Student: What surface does this nanobody cover on its target, a manganese transport regulator from Actinomycetaceae?

Target: MGLSASHEDYLRAIWKLGEWQEKPVTPGDLTRTLGLSPSTVSEGVQRLVSMGLVRHARYGNISLTEAGRDEAARMVRIHRLIETGLMTIFGYSWDEVHDEAEHLEHAVSATFVERLDAALGHPRHDPHGDPIPRPDGSLPEDENAVSLGSLGPGEAGVVHRVDDADSAVLKELAGIGLVPGARVSVADVKRGLGLMRVSTPQTSADISLSVADAVSVTH

Starting binder: EVQLVESGGGVVQPGRSLRLSCAASGFTFQISVMHWVRQAPGKGLEWIGWIFIFENSNYNPSLKSLVTISRDDSTNTLYLQMNSLRAEDTAIYYCARGGGPLLLELLDYWGKGTLVTVSS

Modelled complex:
Amino acid sequence: MGLSASHEDYLRAIWKLGEWQEKPVTPGDLTRTLGLSPSTVSEGVQRLVSMGLVRHARYGNISLTEAGRDEAARMVRIHRLIETGLMTIFGYSWDEVHDEAEHLEHAVSATFVERLDAALGHPRHDPHGDPIPRPDGSLPEDENAVSLGSLGPGEAGVVHRVDDADSAVLKELAGIGLVPGARVSVADVKRGLGLMRVSTPQTSADISLSVADAVSVTH
Amino acid sequence: EVQLVESGGGVVQPGRSLRLSCAASGFTFQISVMHWVRQAPGKGLEWIGWIFIFENSNYNPSLKSLVTISRDDSTNTLYLQMNSLRAEDTAIYYCARGGGPLLLELLDYWGKGTLVTVSS
Repeated sequence: MGLSASHEDYLRAIWKLGEWQEKPVTPGDLTRTLGLSPSTVSEGVQRLVSMGLVRHARYGNISLTEAGRDEAARMVRIHRLIETGLMTIFGYSWDEVHDEAEHLEHAVSATFVERLDAALGHPRHDPHGDPIPRPDGSLPEDENAVSLGSLGPGEAGVVHRVDDADSAVLKELAGIGLVPGARVSVADVKRGLGLMRVSTPQTSADISLSVADAVSVTH
Repeated sequence: EVQLVESGGGVVQPGRSLRLSCAASGFTFQISVMHWVRQAPGKGLEWIGWIFIFENSNYNPSLKSLVTISRDDSTNTLYLQMNSLRAEDTAIYYCARGGGPLLLELLDYWGKGTLVTVSS
């Protein structure tokens, strides 16, 4: 009676997109995120609607039902605990853990997940700063965080989390010191050129605004 | 390149407390898993614990009540606080970077160590 791996991937994707964007989740967002055709995404979304896990407004937004949110939180918890374990127990690099966790997350039992959580000391965040849902689906207490790309010249913050979807972006961020816990300040923003100049303890660098949007900061 | 430099060792009386430091450079400290390990005279390596992002941490169960690991990301410094020291805590204390406690060989860089001698 459990969900298929494909359904679990949709639910986790909808959750992740909702964390990173202010706008509603659309089928196009899922097409890009999942690497599937628009017709495949449409069929998958309709299946999830029929299962009572998502709502899909005509011409519009995809959102999770209460049941869908519970299942998404479960998958997100599994994924983020596995990423943390891969790094702390098995020595995977910061940019490698996402792909391995995607392979493993569909196979683990509830018992494995609870024992992994205990072995890790009940972590509240994963290697990229993402909060790890509790067994009841609640999140650790959150801090006010904004996109680095939304800051103007002279503003500063501490990196809170980074979007782990693209390993090349993660490597770039590590190379200039834009990682969770690091201080960052904005020296200049050239929106017409799509660029931002930032300073970290490691360096001063020009980054694209799209890269800046992959980074959240707190004050 | 990668440098880990321990300090704060020395001779200390039984029952006292001691805080060791490890200055890190040459890598992205904030997202690295950092460890403390010790080696008593004539003994093998004993893992103390690790600390990671957001101070997620775990300890050798036999030492958990005796030690605290912390980090200061603004100074790239790892700390080991030891309380109520006894003669058996005499050891060389190392900081190290890398993987998990079950596979000490995954610790890819080690400091030179700092000697702690607990003696009257």

Tutor: It covers a helical patch around the target's M87 and T88, plus loops carrying W94, P123 to G129, V179 and P180, and the strand residue H160. Numbering is sequential along each chain, not by an antibody scheme. All structures and outcomes here are computed, not measured.

Student: Binder Q30, in CDR1, grazes the target's V179 to A182, and W50, in CDR2, rests on T88. Say we introduce Q30V and W50L. Is the prediction gain, loss, or no real change in binding?

Tutor: A large loss, with no reliable bound arrangement. Leucine may cover the target's T88 less well than tryptophan's broad ring, but either replacement could be responsible.

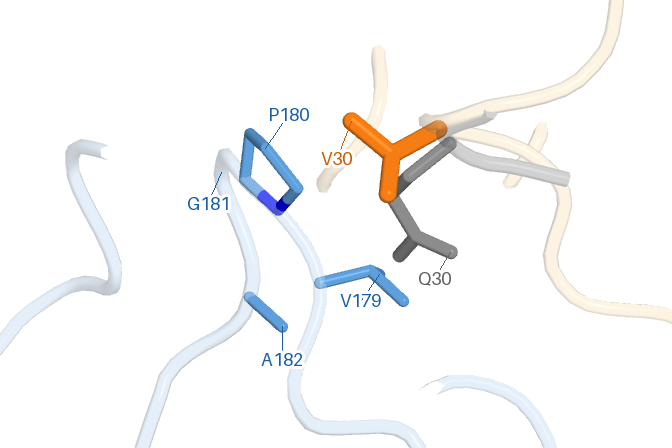
Q30V beside the target's V179 to A182, with the old side chain gray, the new one orange and target residues blue. Only one of the repeated predictions is pictured each time, with dashes for its possible hydrogen bonds; a bond that most other predictions lack is treated as absent in the text.

Student: Binder V33 touches the target's T88, while F54 lies against H125, G129, H160 and P180. Is predicted binding gained or reduced with V33Q and F54S?

Tutor: Greatly reduced, and the binder's placement becomes uncertain. Both put polar groups where hydrophobic ones were packed, a plausible cost that this trial cannot divide between them.

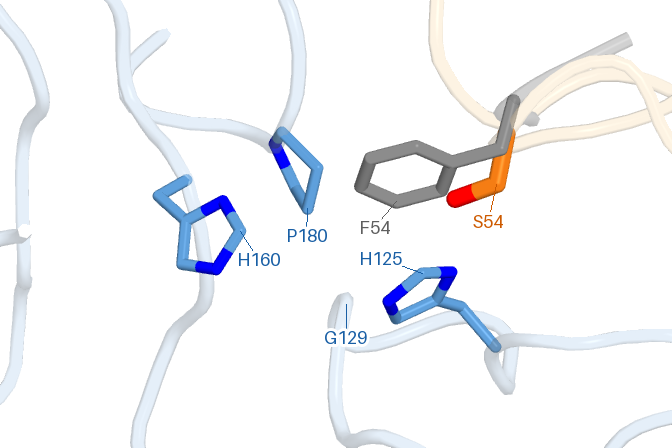
F54S beside the target's H125, G129, H160 and P180.

Student: V33A alone trims the valine touching the target's T88. Is this variant expected to bind more tightly than the best design so far?

Tutor: No, predicted binding is weaker. Alanine still meets T88, and binder F52 picks up the target's T84, but binder L106 leaves F90. The smaller side chain probably fills the space less well.

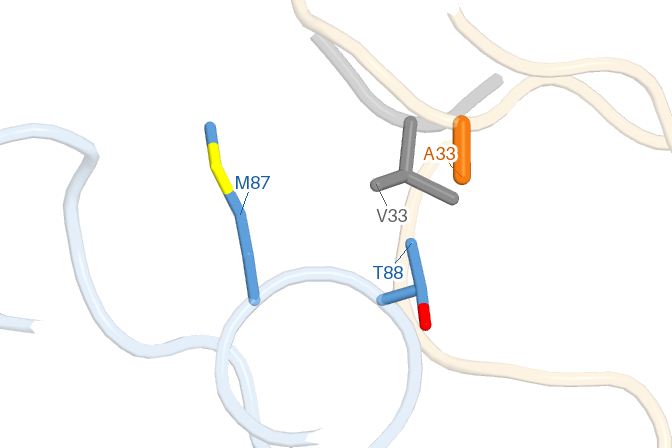
V33A beside the target's M87 and T88.

Student: At that same T88 contact, what is the net computed effect of V33P?

Tutor: Essentially none, so valine stays. Proline keeps the contact, and binder N58 adds a hydrogen bond to the target's A118 backbone. Proline may supply the compact nonpolar bulk that alanine lacks.

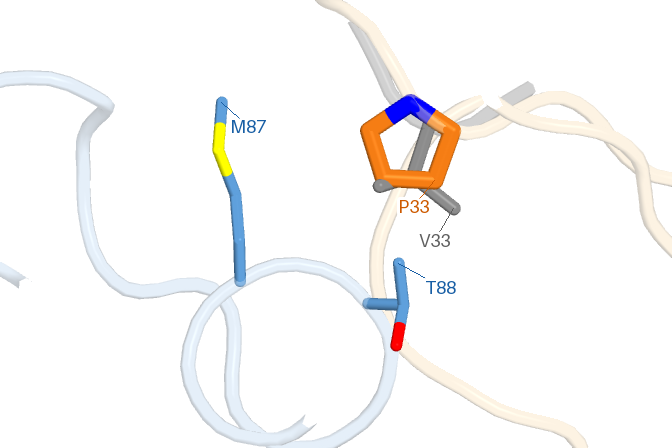
V33P beside the target's M87 and T88.

Student: F54Y adds a hydroxyl to the ring facing the target's H125, G129, H160 and P180. True or false: it is predicted to favor binding.

Tutor: False; modelled binding is about the same. Tyrosine keeps H125 and G129, but trades packing against H160 and P180 for hydrogen bonds to H160's side chain and backbone. The exchange seems to balance out.

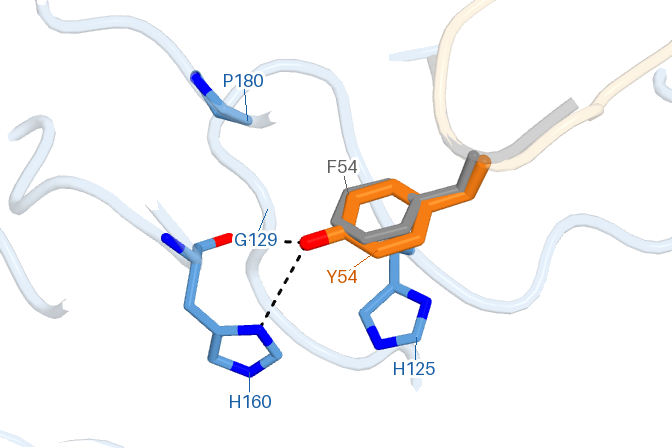
F54Y beside the target's H125, G129, H160 and P180.

Student: In CDR1, T28 touches the target's V179, and I31 touches W94 and V179. Say we make T28D and I31W. Predicted gain, loss, or no real change?

Tutor: Loss. Aspartate finds no lasting partner, while tryptophan adds the target's M87. Binder F52 loses P127, and binder G100 loses its backbone hydrogen bonds to T88 and I89. The large ring may displace its neighbors, or charge may suit V179 poorly.

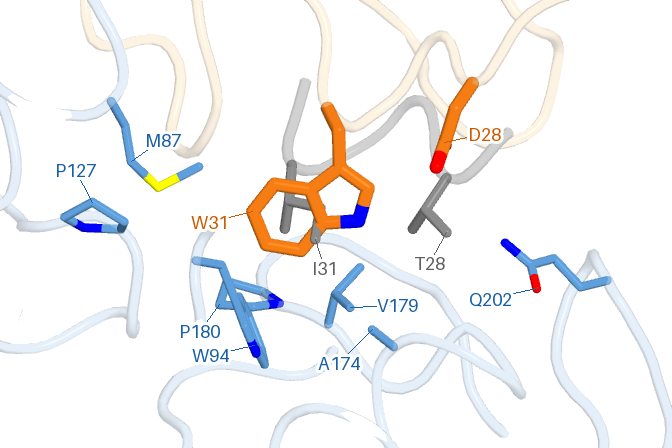
I31W and T28D with target residues including M87, W94, P127 and V179.

Student: Binder N56 rests on the target's P123 and hydrogen-bonds to H125's backbone. Is computed binding gained or reduced with N56R plus F54Y, at the ring beside H125 and H160?

Tutor: Sharply reduced, with no dependable docking. Since F54Y alone is tolerated, suspicion falls on N56R or the combination. Arginine may be too long for asparagine's place against the backbone.

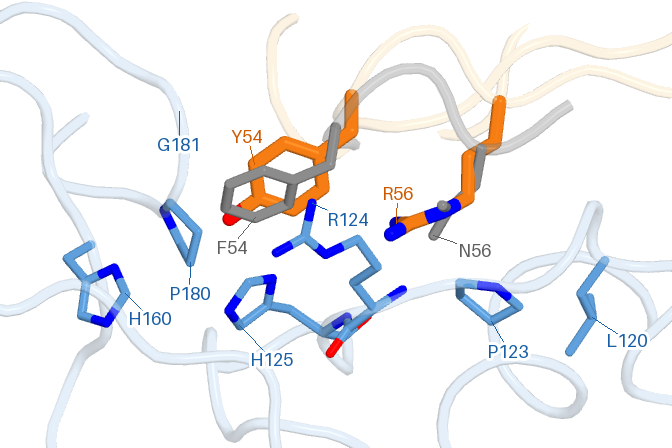
F54Y and N56R with target residues including P123, R124, H125 and H160.

Student: G99, in CDR3, only brushes the target's M87, T88 and G91. Does G99L bind more tightly in the predictions?

Tutor: No, it is essentially unchanged. Leucine settles against the target's G91 and binder N58 bonds to A118's backbone, but binder G100 loses its I89 bond and L106 leaves F90. Gains and losses apparently cancel.

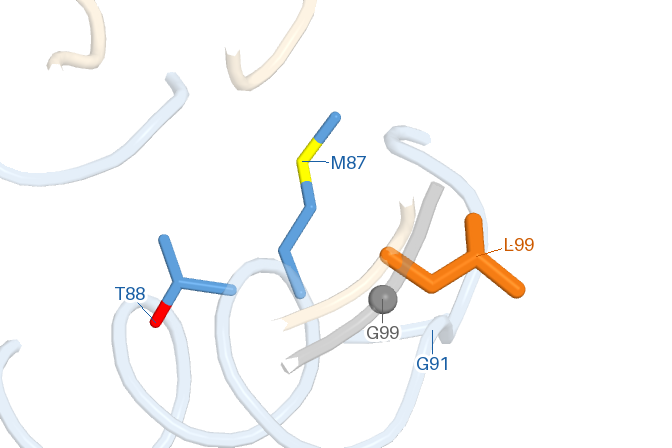
G99L beside the target's M87, T88 and G91.

Student: Binder S57 skims the target's L120 and G121. What is the net predicted effect of S57T?

Tutor: No appreciable effect. Threonine skims the same pair, so its extra methyl seems to find little to cover. The starting sequence remains the best design so far.

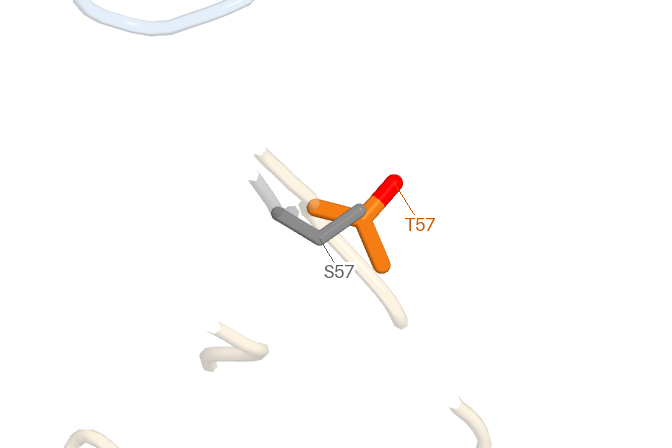
S57T, with no target residue near enough to draw.

Student: True or false: T28I, replacing the threonine against the target's V179, would favor modelled binding.

Tutor: True, and it is carried forward. Isoleucine lies against the target's A174, in a helix. A larger, wholly nonpolar side chain probably suits this hydrophobic patch.

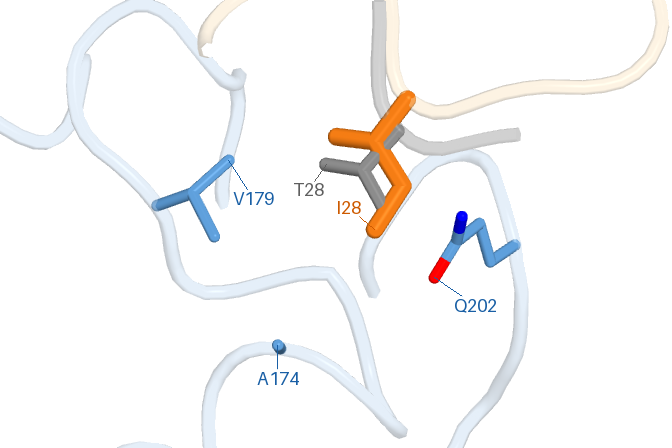
T28I beside the target's A174, V179 and Q202.

Student: Say we exchange that isoleucine on A174 through I28H. Is gain, loss, or no real change expected?

Tutor: Loss, so isoleucine stays. Histidine keeps A174 and hydrogen-bonds to its backbone, and binder I53 gains the target's P180. The contacts don't explain the result; perhaps burying a polar ring costs more than the bond repays.

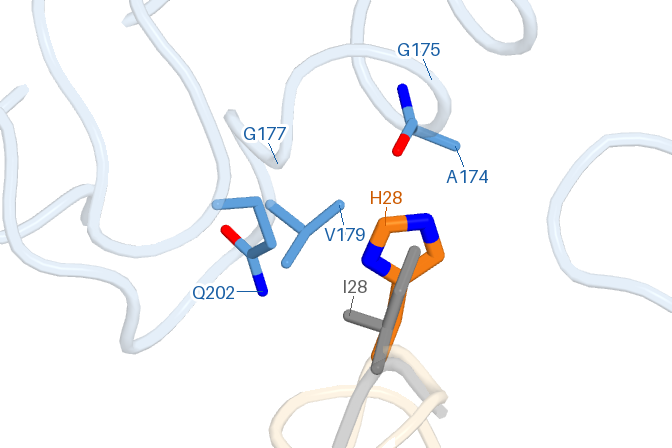
I28H with target residues including A174, G175 and V179.

Student: Binder N58 hydrogen-bonds to the target's A119 backbone and touches L120 and G121; binder E105 has no stable partner. Is predicted binding gained or reduced with N58L and E105G?

Tutor: Gained, and both are kept. Leucine merely grazes A119 and G121, and glycine finds no stable partner either. Binder Q30 gains the target's A182, yet binder N56 and G100 lose their hydrogen bonds to the target backbone. These contacts offer no clear explanation, and neither replacement can be credited alone.

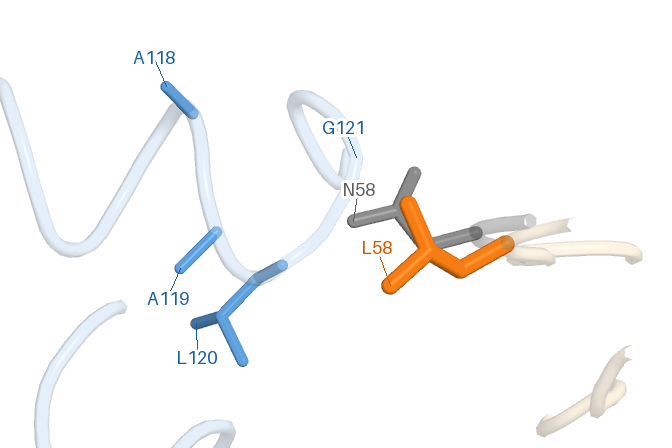
N58L beside the target's A118 to G121.

Student: Binder G100 now only brushes the target's F90 and G91. Is G100D expected to bind more tightly than the best design so far?

Tutor: No, predicted binding is weaker. Aspartate makes no lasting contact. The loop may need glycine's flexibility, or may tolerate an unpaired charge poorly.

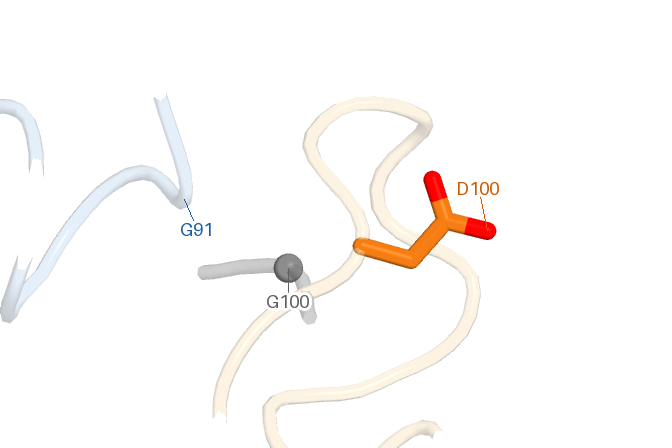
G100D beside the target's G91.

Student: Binder F54 currently lies against the target's H125, G129 and H160. What is the net computed effect of F54N?

Tutor: A large net loss. Asparagine keeps only H125. Binder Q30 shifts from the target's A182 to V179, and binder N56 and G100 regain bonds to H125 and T88. These apparently cannot make up for the aromatic ring's broad packing.

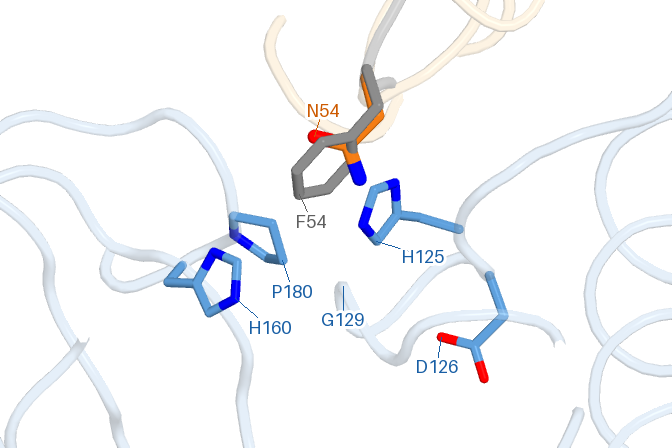
F54N beside the target's H125, D126, G129, H160 and P180.

Student: Binder L58 grazes the target's A119 and G121, while binder L107 has no persistent contact. True or false: L58V with L107I is predicted to favor binding.

Tutor: True, and both are kept. Valine nestles against the target's L120, while I107 still lacks a steady partner. Binder N56 bonds to L120's backbone, and binder G99 and P101 engage the target's I89 through a backbone hydrogen bond and packing, respectively. Valine may fit more snugly, or isoleucine may reshape CDR3; this trial cannot separate them.

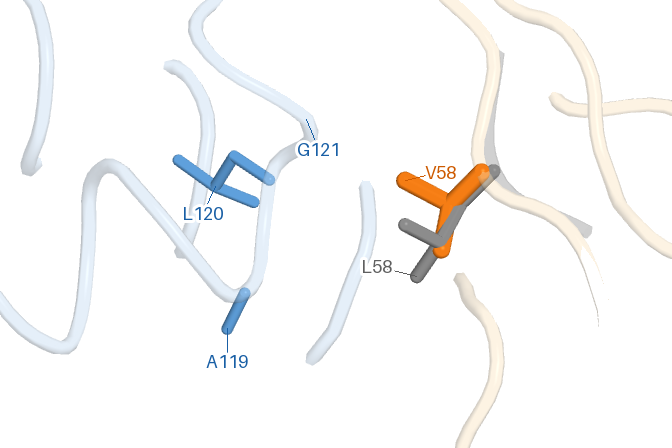
L58V beside the target's A119, L120 and G121.

Student: Which design is best overall?

Tutor: The one carrying T28I, N58V, E105G and L107I. It is predicted to bind far better than the start, with a confidently modelled interface.

Its sequence: EVQLVESGGGVVQPGRSLRLSCAASGFIFQISVMHWVRQAPGKGLEWIGWIFIFENSVYNPSLKSLVTISRDDSTNTLYLQMNSLRAEDTAIYYCARGGGPLLLGLIDYWGKGTLVTVSS

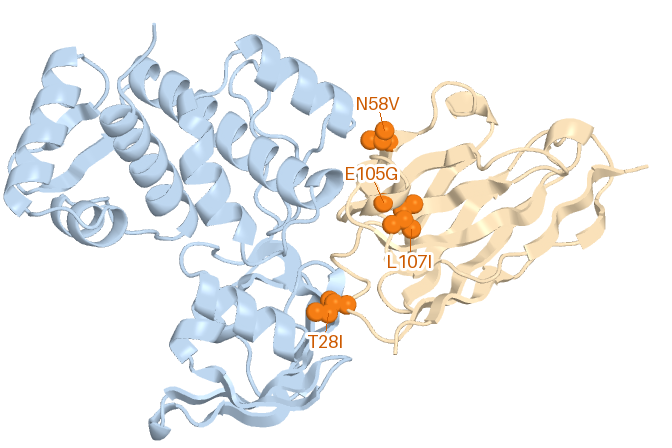
The final complex, with the target pale blue, the binder pale orange and side chains that differ from the start as orange spheres.

Student: What does this target want from a binder?

Tutor: The predictions favor nonpolar coverage. Binder V33, W50 and F52 surround the target's T88, with valine or proline preferred to alanine at 33. Binder I28 and I31 cover the target's A174, V179, W94 and M87. Binder position 54 calls for an aromatic ring, phenylalanine or tyrosine, against H125, G129 and H160.

The favored design also has compact N56 and V58 beside the target's L120, and G99 and G100 bonding backbone to backbone with I89 and T88, though V58, G105 and I107 are supported only in pairs of replacements.

The predictions argue against histidine at binder position 28, a small polar residue at 54 and aspartate at 100, and less certainly against arginine at 56.